The target is a DUF3037 domain-containing protein, with this sequence: MPARCSFDYAIVRVVPRVEREEFVNAGVILFCLAQDFLAARVELDRERVRALFPGVDLPLVEEHLAALSRVAAGGEGSGPIGGLSLRERFHWLVAPRSTVIQVGPVHSGVCEVPAQALEKLLDRMVRTAPDPRR

The starting binder is a nanobody, numbered sequentially along its chain: QVQLQESGGGLVQAGGSLRLSCAASGRTDGIFGEGWFRQAPGKEREFVAAVNIYDGETYNADSVKGRFTISRDNAKNTVSLQMNSLKPEDTAVYYCAADVFDFEELVLFNYWGQGTQVTVSS

A model of the two together, with the target as the first chain:
């Protein structure tokens, strides 16, 4: 049986024009020390981002989002941050930035399985429901 | 809105007991889970215990298992933390937190109290 654990999480935001402070949720970073879990899952809704700023460089945004997942995983290919502890990598990932990729406030929760909690947060906080009128 | 107010903190000798209470007011019919966190000086906030209202399950951090018990009184809209066999390492400000989002078995803490000091002397 998986152990129950507390976790911290934050929502990844894409801010296509930083000066306007408008954003679309595009991922979740989740950290559970008790189960040695750190992951960043990213999913970009291109149409919503383009609606905020039609001139956005979507391939570049997607490349920067993918880098968050690599830093969370750590190891080779994640740069100097990838060699840090899970906690240090989490703090780096959630640090305030004034770039196109930003992260919201850190929140806390409790779950049995961090990977399932991450998927549930992604479903409810990032993904949109299909439009039933179509 | 939900307002949370902790009480029951104080100074206690090692090996002693304290009972913390958290009174919830406002729109309390929407609470789906409650818990306790603590923060010692110079340390990050740490999970202590929680209760999920859907299944009544409680969760305790390993550091307090067997010593602390969380319970909820639905009639009074209070959650309590019974703390036994206290150690100097338990010294911290204790915060009550509540989940007002219906994520069912996933508890997300969205509201926080102002905290109550617990000091355990050796």
């Amino acid at each position: 049986m998986p152990a129950r654990c507390s976790f911290d999480y934050a929502i990844v935001r894409v801010v296509p024009r930083v000066e306007r402070e408008e954003f679309v949720n595009a991922g979740v970073i989740l950290f559970c020390l008790a189960q040695d879990f750190l992951a960043a899952r990213v999913e970009l809704d291109r149409e919503r981002v383009r609606a905020l700023f039609p001139g956005v460089d979507l391939p570049l945004v997607e490349e920067h989002l993918a880098a968050l997942s690599r830093v969370a995983a750590g190891g080779e290919g994640s740069g100097p941050i990838g060699g840090l502890s899970l906690r240090e990598r989490f703090h780096w990932l959630v640090a305030p930035r004034s770039t196109v990729i930003q992260v919201g406030p850190v929140h806390s929760g409790v779950c049995e399985v961090p990977a399932q909690a991450l998927e549930k947060l992604l479903d409810r906080m990032v993904r949109t429901a299909p439009d039933p009128r179509r | 809105q939900v307002q949370l107010q902790e009480s029951g903190g104080g100074l206690v000798q090692a090996g002693g007991s304290l009972r913390l209470s958290c009174a919830a007011s406002g729109r309390t019919d929407g609470i789906f889970g409650e818990g306790w966190f603590r923060q010692a000086p110079g340390k990050e906030r740490e999970f202590v215990a929680a209760v999920n209202i859907y299944d009544g399950e409680t969760y305790n951090a390993d550091s307090v298992k067997g010593r602390f018990t969380i319970s909820r009184d639905n009639a009074k809209n209070t959650v309590s933390l019974q703390m036994n066999s206290l150690k100097p390492e338990d010294t911290a400000v204790y915060y009550c937190a509540a989940d007002v989002f219906d994520f069912e078995e996933l508890v997300l803490f969205n509201y926080w109290g102002q905290g109550t000091q617990v000091t355990v002397s050796s």

All structures and binding effects here are computed, not measured.

Where do the nanobody replacements Phe103Val and Glu105Gly belong: stronger binder, weaker binder or no change? Stronger binder, by prediction. Both sit in the CDR3 loop. Val103 still rests against the target's Lys120 and Arg124, though the backbone hydrogen bond to Lys120 goes, and position 105 only grazes the target before and after. Elsewhere, the binder's Glu57 gains a salt bridge to target Arg4, and its Phe101 gains a backbone hydrogen bond to target Arg124 and contact with Met125. Smaller side chains may let the loop settle better, though neither can take sole credit. This mutant becomes the reference.

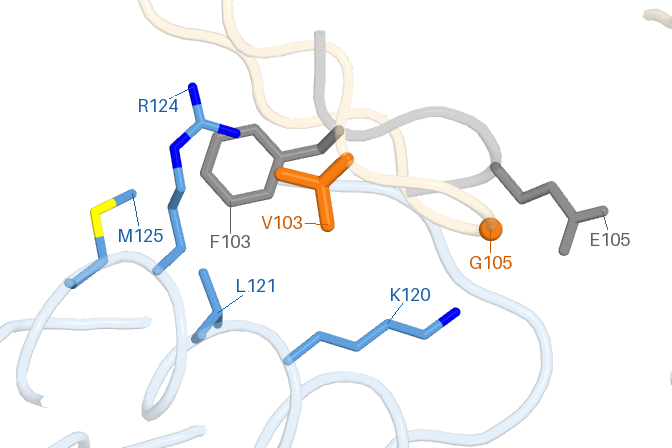
Phe103Val and Glu105Gly near target Lys120, Leu121, Arg124 and Met125, with old side chains in gray, new ones in orange and target residues in blue. The close-ups each come from a single predicted structure, whose polar contacts are dashed; a bond that most other predictions lack is treated as absent in the text.

What is the impact of Ala50Met, Leu106Ile and Leu108Phe? Predicted binding strength decreases. Met50, in CDR2, now leans on target Val110. In CDR3, Ile106 adds contacts with target Phe7 and Gln116, while Phe108 adds target Ala117 and Lys120. But the binder's Phe101 and Glu104 lose backbone hydrogen bonds, its Phe109 leaves target Val110, and its Glu44 approaches the like charge of target Asp8. The added bulk may shift the binder at the expense of existing contacts, and the reference stays.

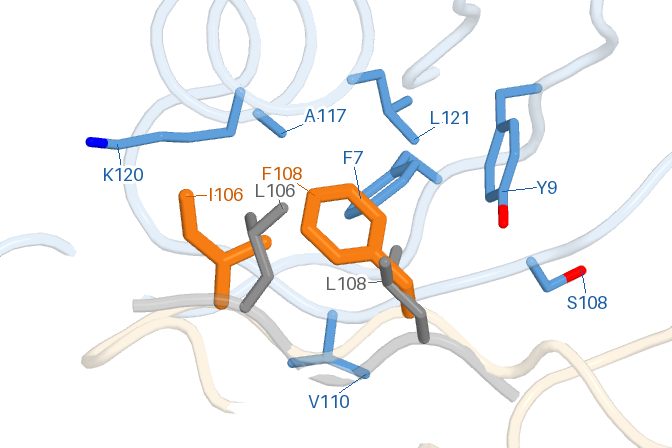
Leu108Phe and Leu106Ile among target Phe7, Tyr9, Ala117, Lys120 and Leu121.

Does binding drop with Phe101Leu and Leu106Arg? Yes, it is predicted to drop sharply, with no reliable bound arrangement to inspect. In the reference, the binder's Leu106 nestles against target Cys111, Ala117 and Lys120. Arginine would bring a positive charge to that largely nonpolar spot, beside a lysine. Removing the ring that touches target Met125 at position 101 could also contribute.

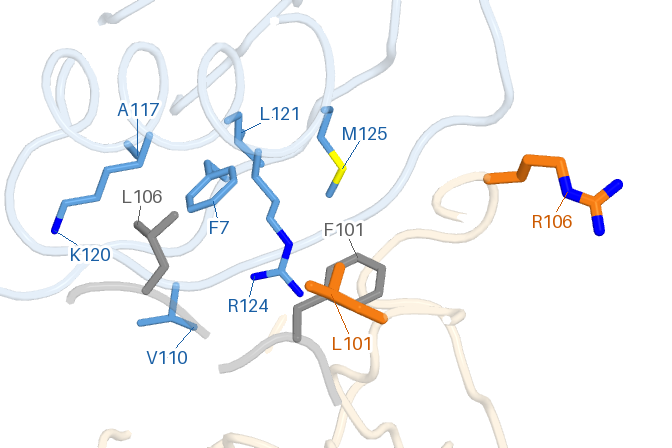
Phe101Leu and Leu106Arg laid onto the earlier design's pose, near target Ala117, Lys120, Arg124 and Met125.

Do Ala50Glu, Phe101Tyr and Leu108Phe help or harm? They harm predicted binding greatly, and the binder's placement becomes uncertain. Glu50 would put a charge beside the greasy target Val110, and Tyr101 adds a hydroxyl to the ring that meets target Met125. Phe108 has already appeared in a mutant that holds its place, so it is unlikely to be the whole explanation.

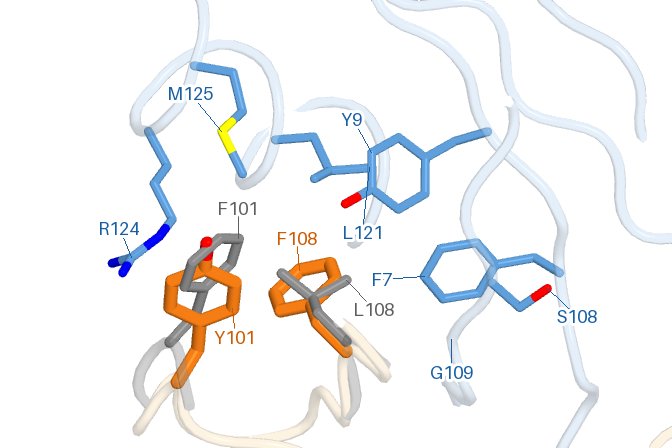
Leu108Phe and Phe101Tyr with target Phe7, Tyr9, Leu121, Arg124 and Met125.

What happens with Glu57Ser, Leu106Ser and Val107Leu? Predicted binding decreases steeply, leaving no trustworthy model of the complex. Ser57 cannot form the salt bridge to target Arg4, and Ser106 offers little to replace leucine's nonpolar surface. The binder's Val107 pairs backbone to backbone with target Val110, and leucine is less inclined to that extended shape. Any of the three could matter.

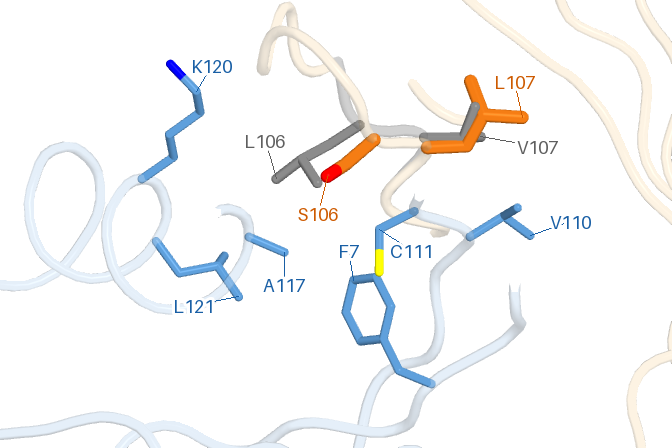
Leu106Ser and Val107Leu beside target Phe7, Val110, Cys111, Ala117 and Lys120.

Do Val103Leu and Phe109Ile make a stronger binder, a weaker one or no difference? A much weaker one, according to the prediction, which finds no convincing placement. The binder's Phe109 normally pairs its backbone with target Ser108 and lies across Ser108, Gly109 and Val110. A flat ring probably covers that stretch of strand better than branched isoleucine can, although the longer side chain at 103 may share the blame.

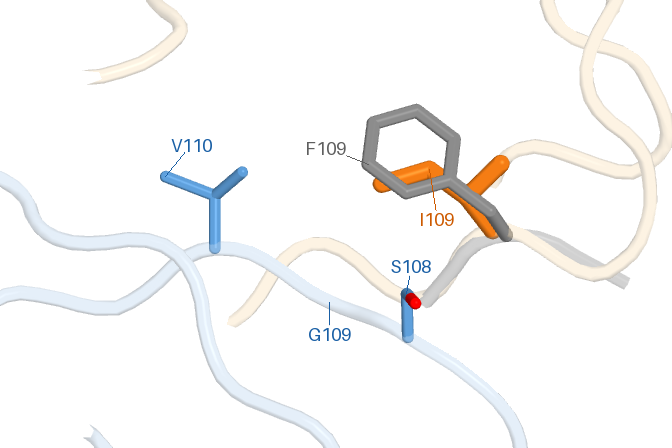
Phe109Ile over target Ser108, Gly109 and Val110.

How do Tyr59Arg and Asp102Thr affect binding strength? It decreases greatly in the prediction, and the docking is doubtful. The binder's Tyr59, in CDR2, hydrogen-bonds to the backbone of target Arg4 and touches Arg4, Cys5 and Val110. Arginine there would trade an aromatic ring for a positive charge next to another. Asp102 only brushes target Arg124, but threonine removes a potentially helpful negative charge.

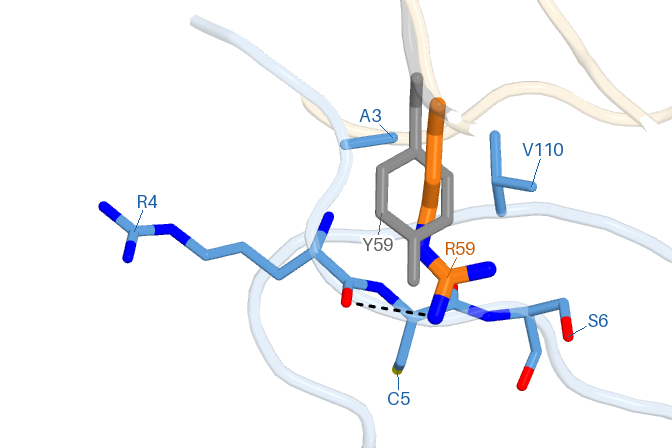
Tyr59Arg near target Arg4, Cys5, Ser6 and Val110.

Does binding fall with Ala50Ile and Phe109Ser? Yes, the predicted fall is large, and no dependable complex emerges. Serine could in principle keep the backbone pairing with target Ser108, but it cannot cover target Gly109 and Val110 as the ring does. Ile50 also adds bulk where alanine just reaches target Val110.

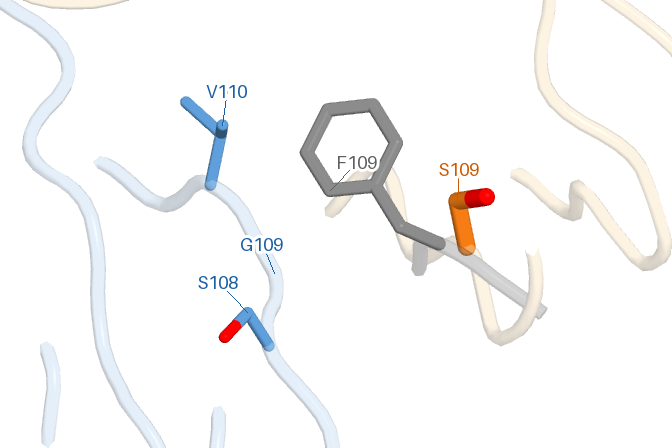
Phe109Ser beside target Ser108, Gly109 and Val110.

Are Glu57Asn and Leu106Phe a help or a harm? A serious harm to predicted binding, with the binder's position unresolved. Neutral Asn57 gives up the charge pairing with target Arg4. Phe106 stays hydrophobic, but its rigid ring may not suit the space by target Cys111, Ala117 and Lys120. The two effects cannot be separated.

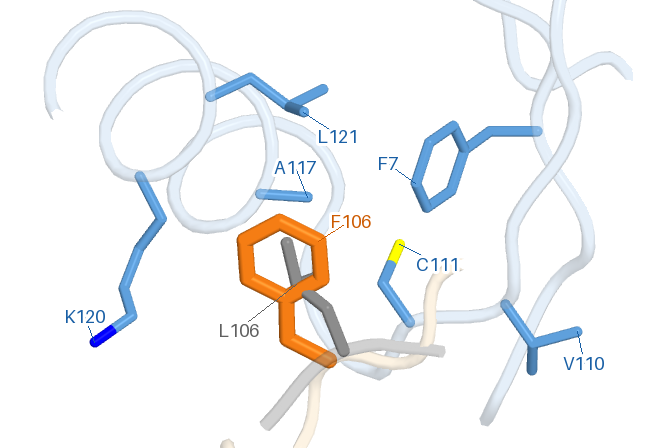
Leu106Phe among target Phe7, Cys111, Ala117, Lys120 and Leu121.

What becomes of binding with Tyr59Glu, Val103Ser and Leu108Phe? It is expected to decrease sharply, and the modelled placement is unreliable. Glutamate might seem a good partner for target Arg4, but it removes the ring lying on Arg4 and Val110. Ser103 offers less surface to the long stems of target Lys120 and Arg124, while Phe108 may crowd target Phe7, Tyr9 and Leu121.

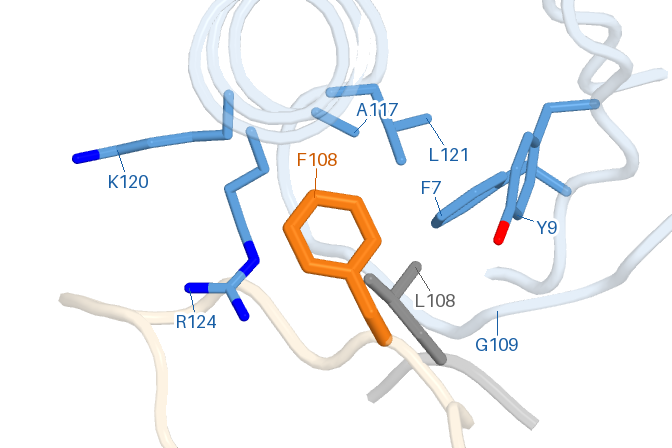
Leu108Phe surrounded by target Phe7, Tyr9, Lys120 and Leu121.

Which bin takes Phe101Leu, Val103Pro and Phe109Val: stronger, weaker or unchanged? Far weaker, by prediction, with no credible bound structure. Val109 takes the ring off the target's Ser108 to Val110 strand, Leu101 reshapes the contact with target Met125, and Pro103 constrains the loop beside target Lys120 and Arg124. Losing the ring at 109 is a recurring suspect, though it never happens alone.

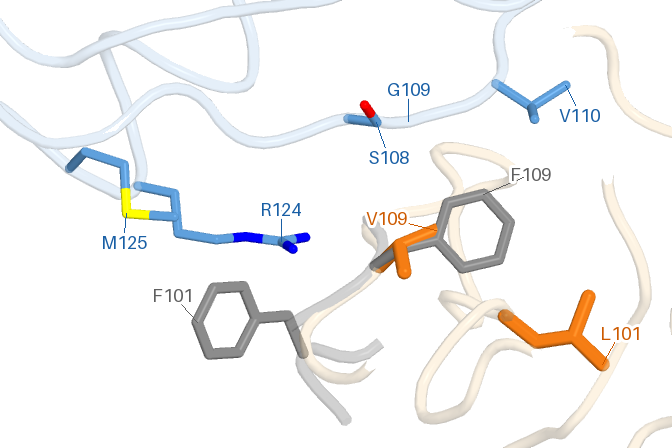
Phe109Val and Phe101Leu with target Ser108, Gly109, Val110, Arg124 and Met125.

What is the effect of Phe101His and Leu106Pro? Predicted binding strength decreases heavily, and the contacts cannot be read with confidence. Histidine is a more polar neighbor for target Met125. Proline shortens the side chain that reaches target Cys111 and Ala117, and may bend the backbone just before the binder's Val107 pairs with the target strand.

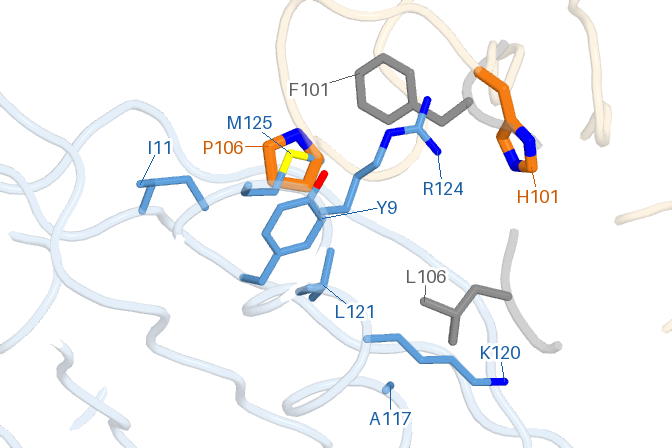
Leu106Pro and Phe101His laid onto the earlier design's pose, near target Ala117, Lys120, Arg124 and Met125.

Does binding drop with Gly30Ser and Phe101Ile? No, it is predicted to climb. Position 30, in CDR1, has no lasting contact with the target in either form. Ile101 keeps the contact with target Met125, while the backbone hydrogen bond to target Arg124 passes to the binder's Asp102. A ring is evidently optional at 101, but these contacts do not explain the gain. Both replacements enter the new reference.

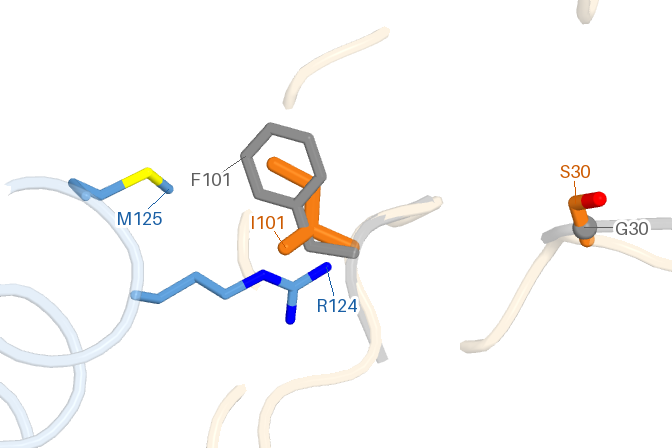
Phe101Ile and Gly30Ser, shown with target Arg124 and Met125.

Do Glu57Ser, Glu104Pro and Leu106Glu help or hurt? They hurt predicted binding badly, leaving no well-defined complex. Ser57 again forfeits the salt bridge to target Arg4, and Glu106 puts a charge where leucine meets target Cys111, Ala117, Lys120 and Leu121. Pro104 stiffens a position whose backbone bonds to target Lys120, but its share of the result is unclear.

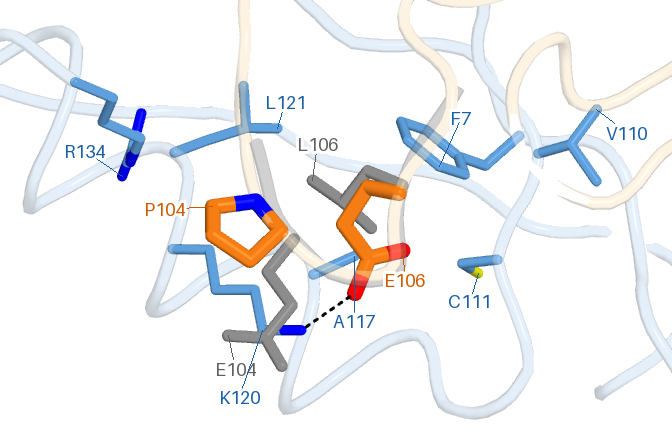
Leu106Glu and Glu104Pro with target Phe7, Cys111, Ala117, Lys120 and Leu121.

What happens with Ile53Trp, Val100Thr and Glu104Pro? Predicted binding increases. Neither position 53 in CDR2 nor position 100 in CDR3 makes a consistent target contact, before or after. Pro104 retains the backbone hydrogen bond to target Lys120, which proline can accept through its carbonyl, and the binder's Ile101 gains one to target Arg124. Proline may steady the loop, and its presence here points to the other two replacements as the previous mutant's trouble. All three carry forward into the reference.

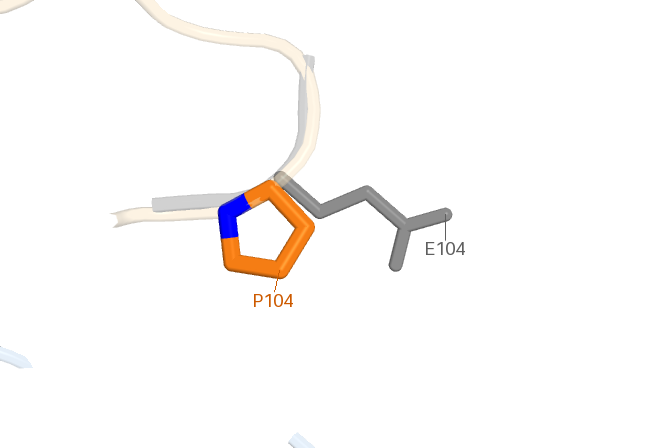
Glu104Pro, with no target residue close enough to be drawn.

Is the mutant with Tyr59Trp, Gly105Gln and Leu108Ile stronger, weaker or unchanged? Weaker, in the prediction. Trp59 gains a hydrogen bond to the backbone of target Arg4 and touches Cys5, but lets go of Val110. Gln105 adds a hydrogen bond to target Lys120. Ile108 keeps target Tyr9 and Leu121 but loses Phe7, which the binder's Leu106 now touches. The new polar contacts apparently do not repay the altered nonpolar fit, so the reference stands.

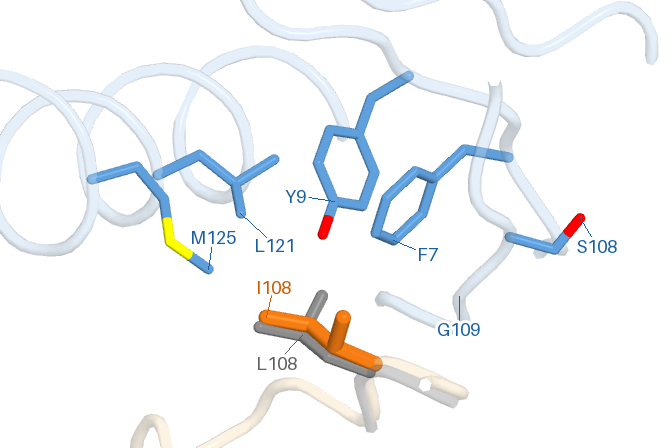
Leu108Ile near target Phe7, Tyr9, Leu121 and Met125.

What impact do Ala50Val and Leu108Pro have? Predicted binding strength decreases. Val50, like alanine, only skims target Val110. Pro108 holds target Tyr9 and Leu121 but loses Phe7, and the binder's Phe109 slips off target Val110. The binder's Leu106 picks up target Phe7 and its Tyr59 bonds to the backbone of target Arg4, seemingly without making up the loss. These replacements are left behind.

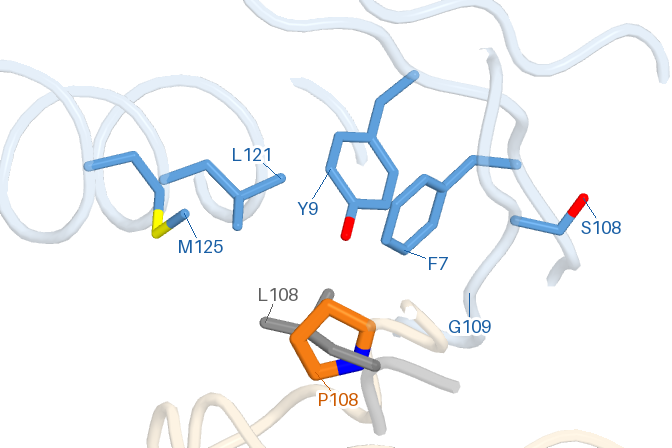
Leu108Pro beside target Phe7, Tyr9, Leu121 and Met125.

The best design overall carries Gly30Ser, Ile53Trp, Val100Thr, Phe101Ile, Phe103Val, Glu104Pro and Glu105Gly. It is predicted to bind far better than the start, with a confidently modelled interface. Its sequence is: QVQLQESGGGLVQAGGSLRLSCAASGRTDSIFGEGWFRQAPGKEREFVAAVNWYDGETYNADSVKGRFTISRDNAKNTVSLQMNSLKPEDTAVYYCAADTIDVPGLVLFNYWGQGTQVTVSS

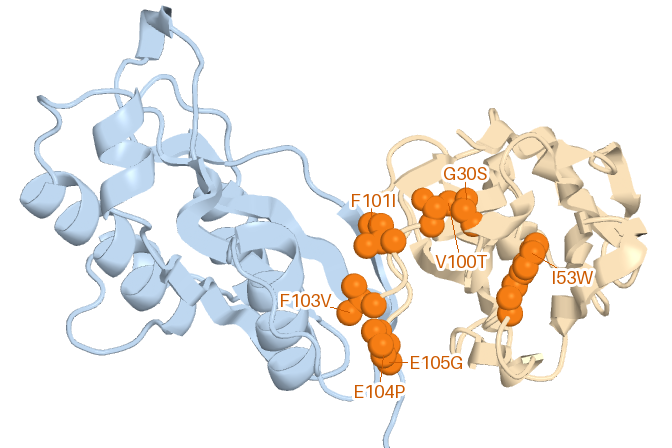
The whole final complex, with the target in pale blue, the binder in pale orange and side chains that differ from the start as orange spheres.

So what does this target want? The predictions favor a CDR3 that pairs with a target strand and lays nonpolar side chains against the neighboring helix. The binder's Val107 and Phe109 supply backbone bonds to target Val110 and Ser108, with an aromatic ring preferred at 109. Leucine is favored at binder position 106, against target Cys111, Ala117 and Lys120, and at 108, against target Phe7, Tyr9 and Leu121. Along target Lys120, Arg124 and Met125, the favored loop combines branched Ile101 and Val103 with Pro104 and Gly105, and bonds through its backbone at 101, 102 and 104.

Outside CDR3, the favored binder keeps Tyr59 against target Arg4 and Val110, a small Ala50, and an acidic Glu57 to complement target Arg4. Its framework contributes too, though these positions are never varied: Phe37 meets target Ser108, Phe47 meets target Ser6 and Val110, and Glu44 engages target Arg87 and His91.

The predictions disfavor reshaping either leucine, removing the ring at 109, enlarging position 50, putting a charge at 59 or 106, and neutralizing 57. Because every mutant combines replacements, these are patterns across designs rather than isolated effects. Across them, extra contacts count for little when the existing fit is disturbed.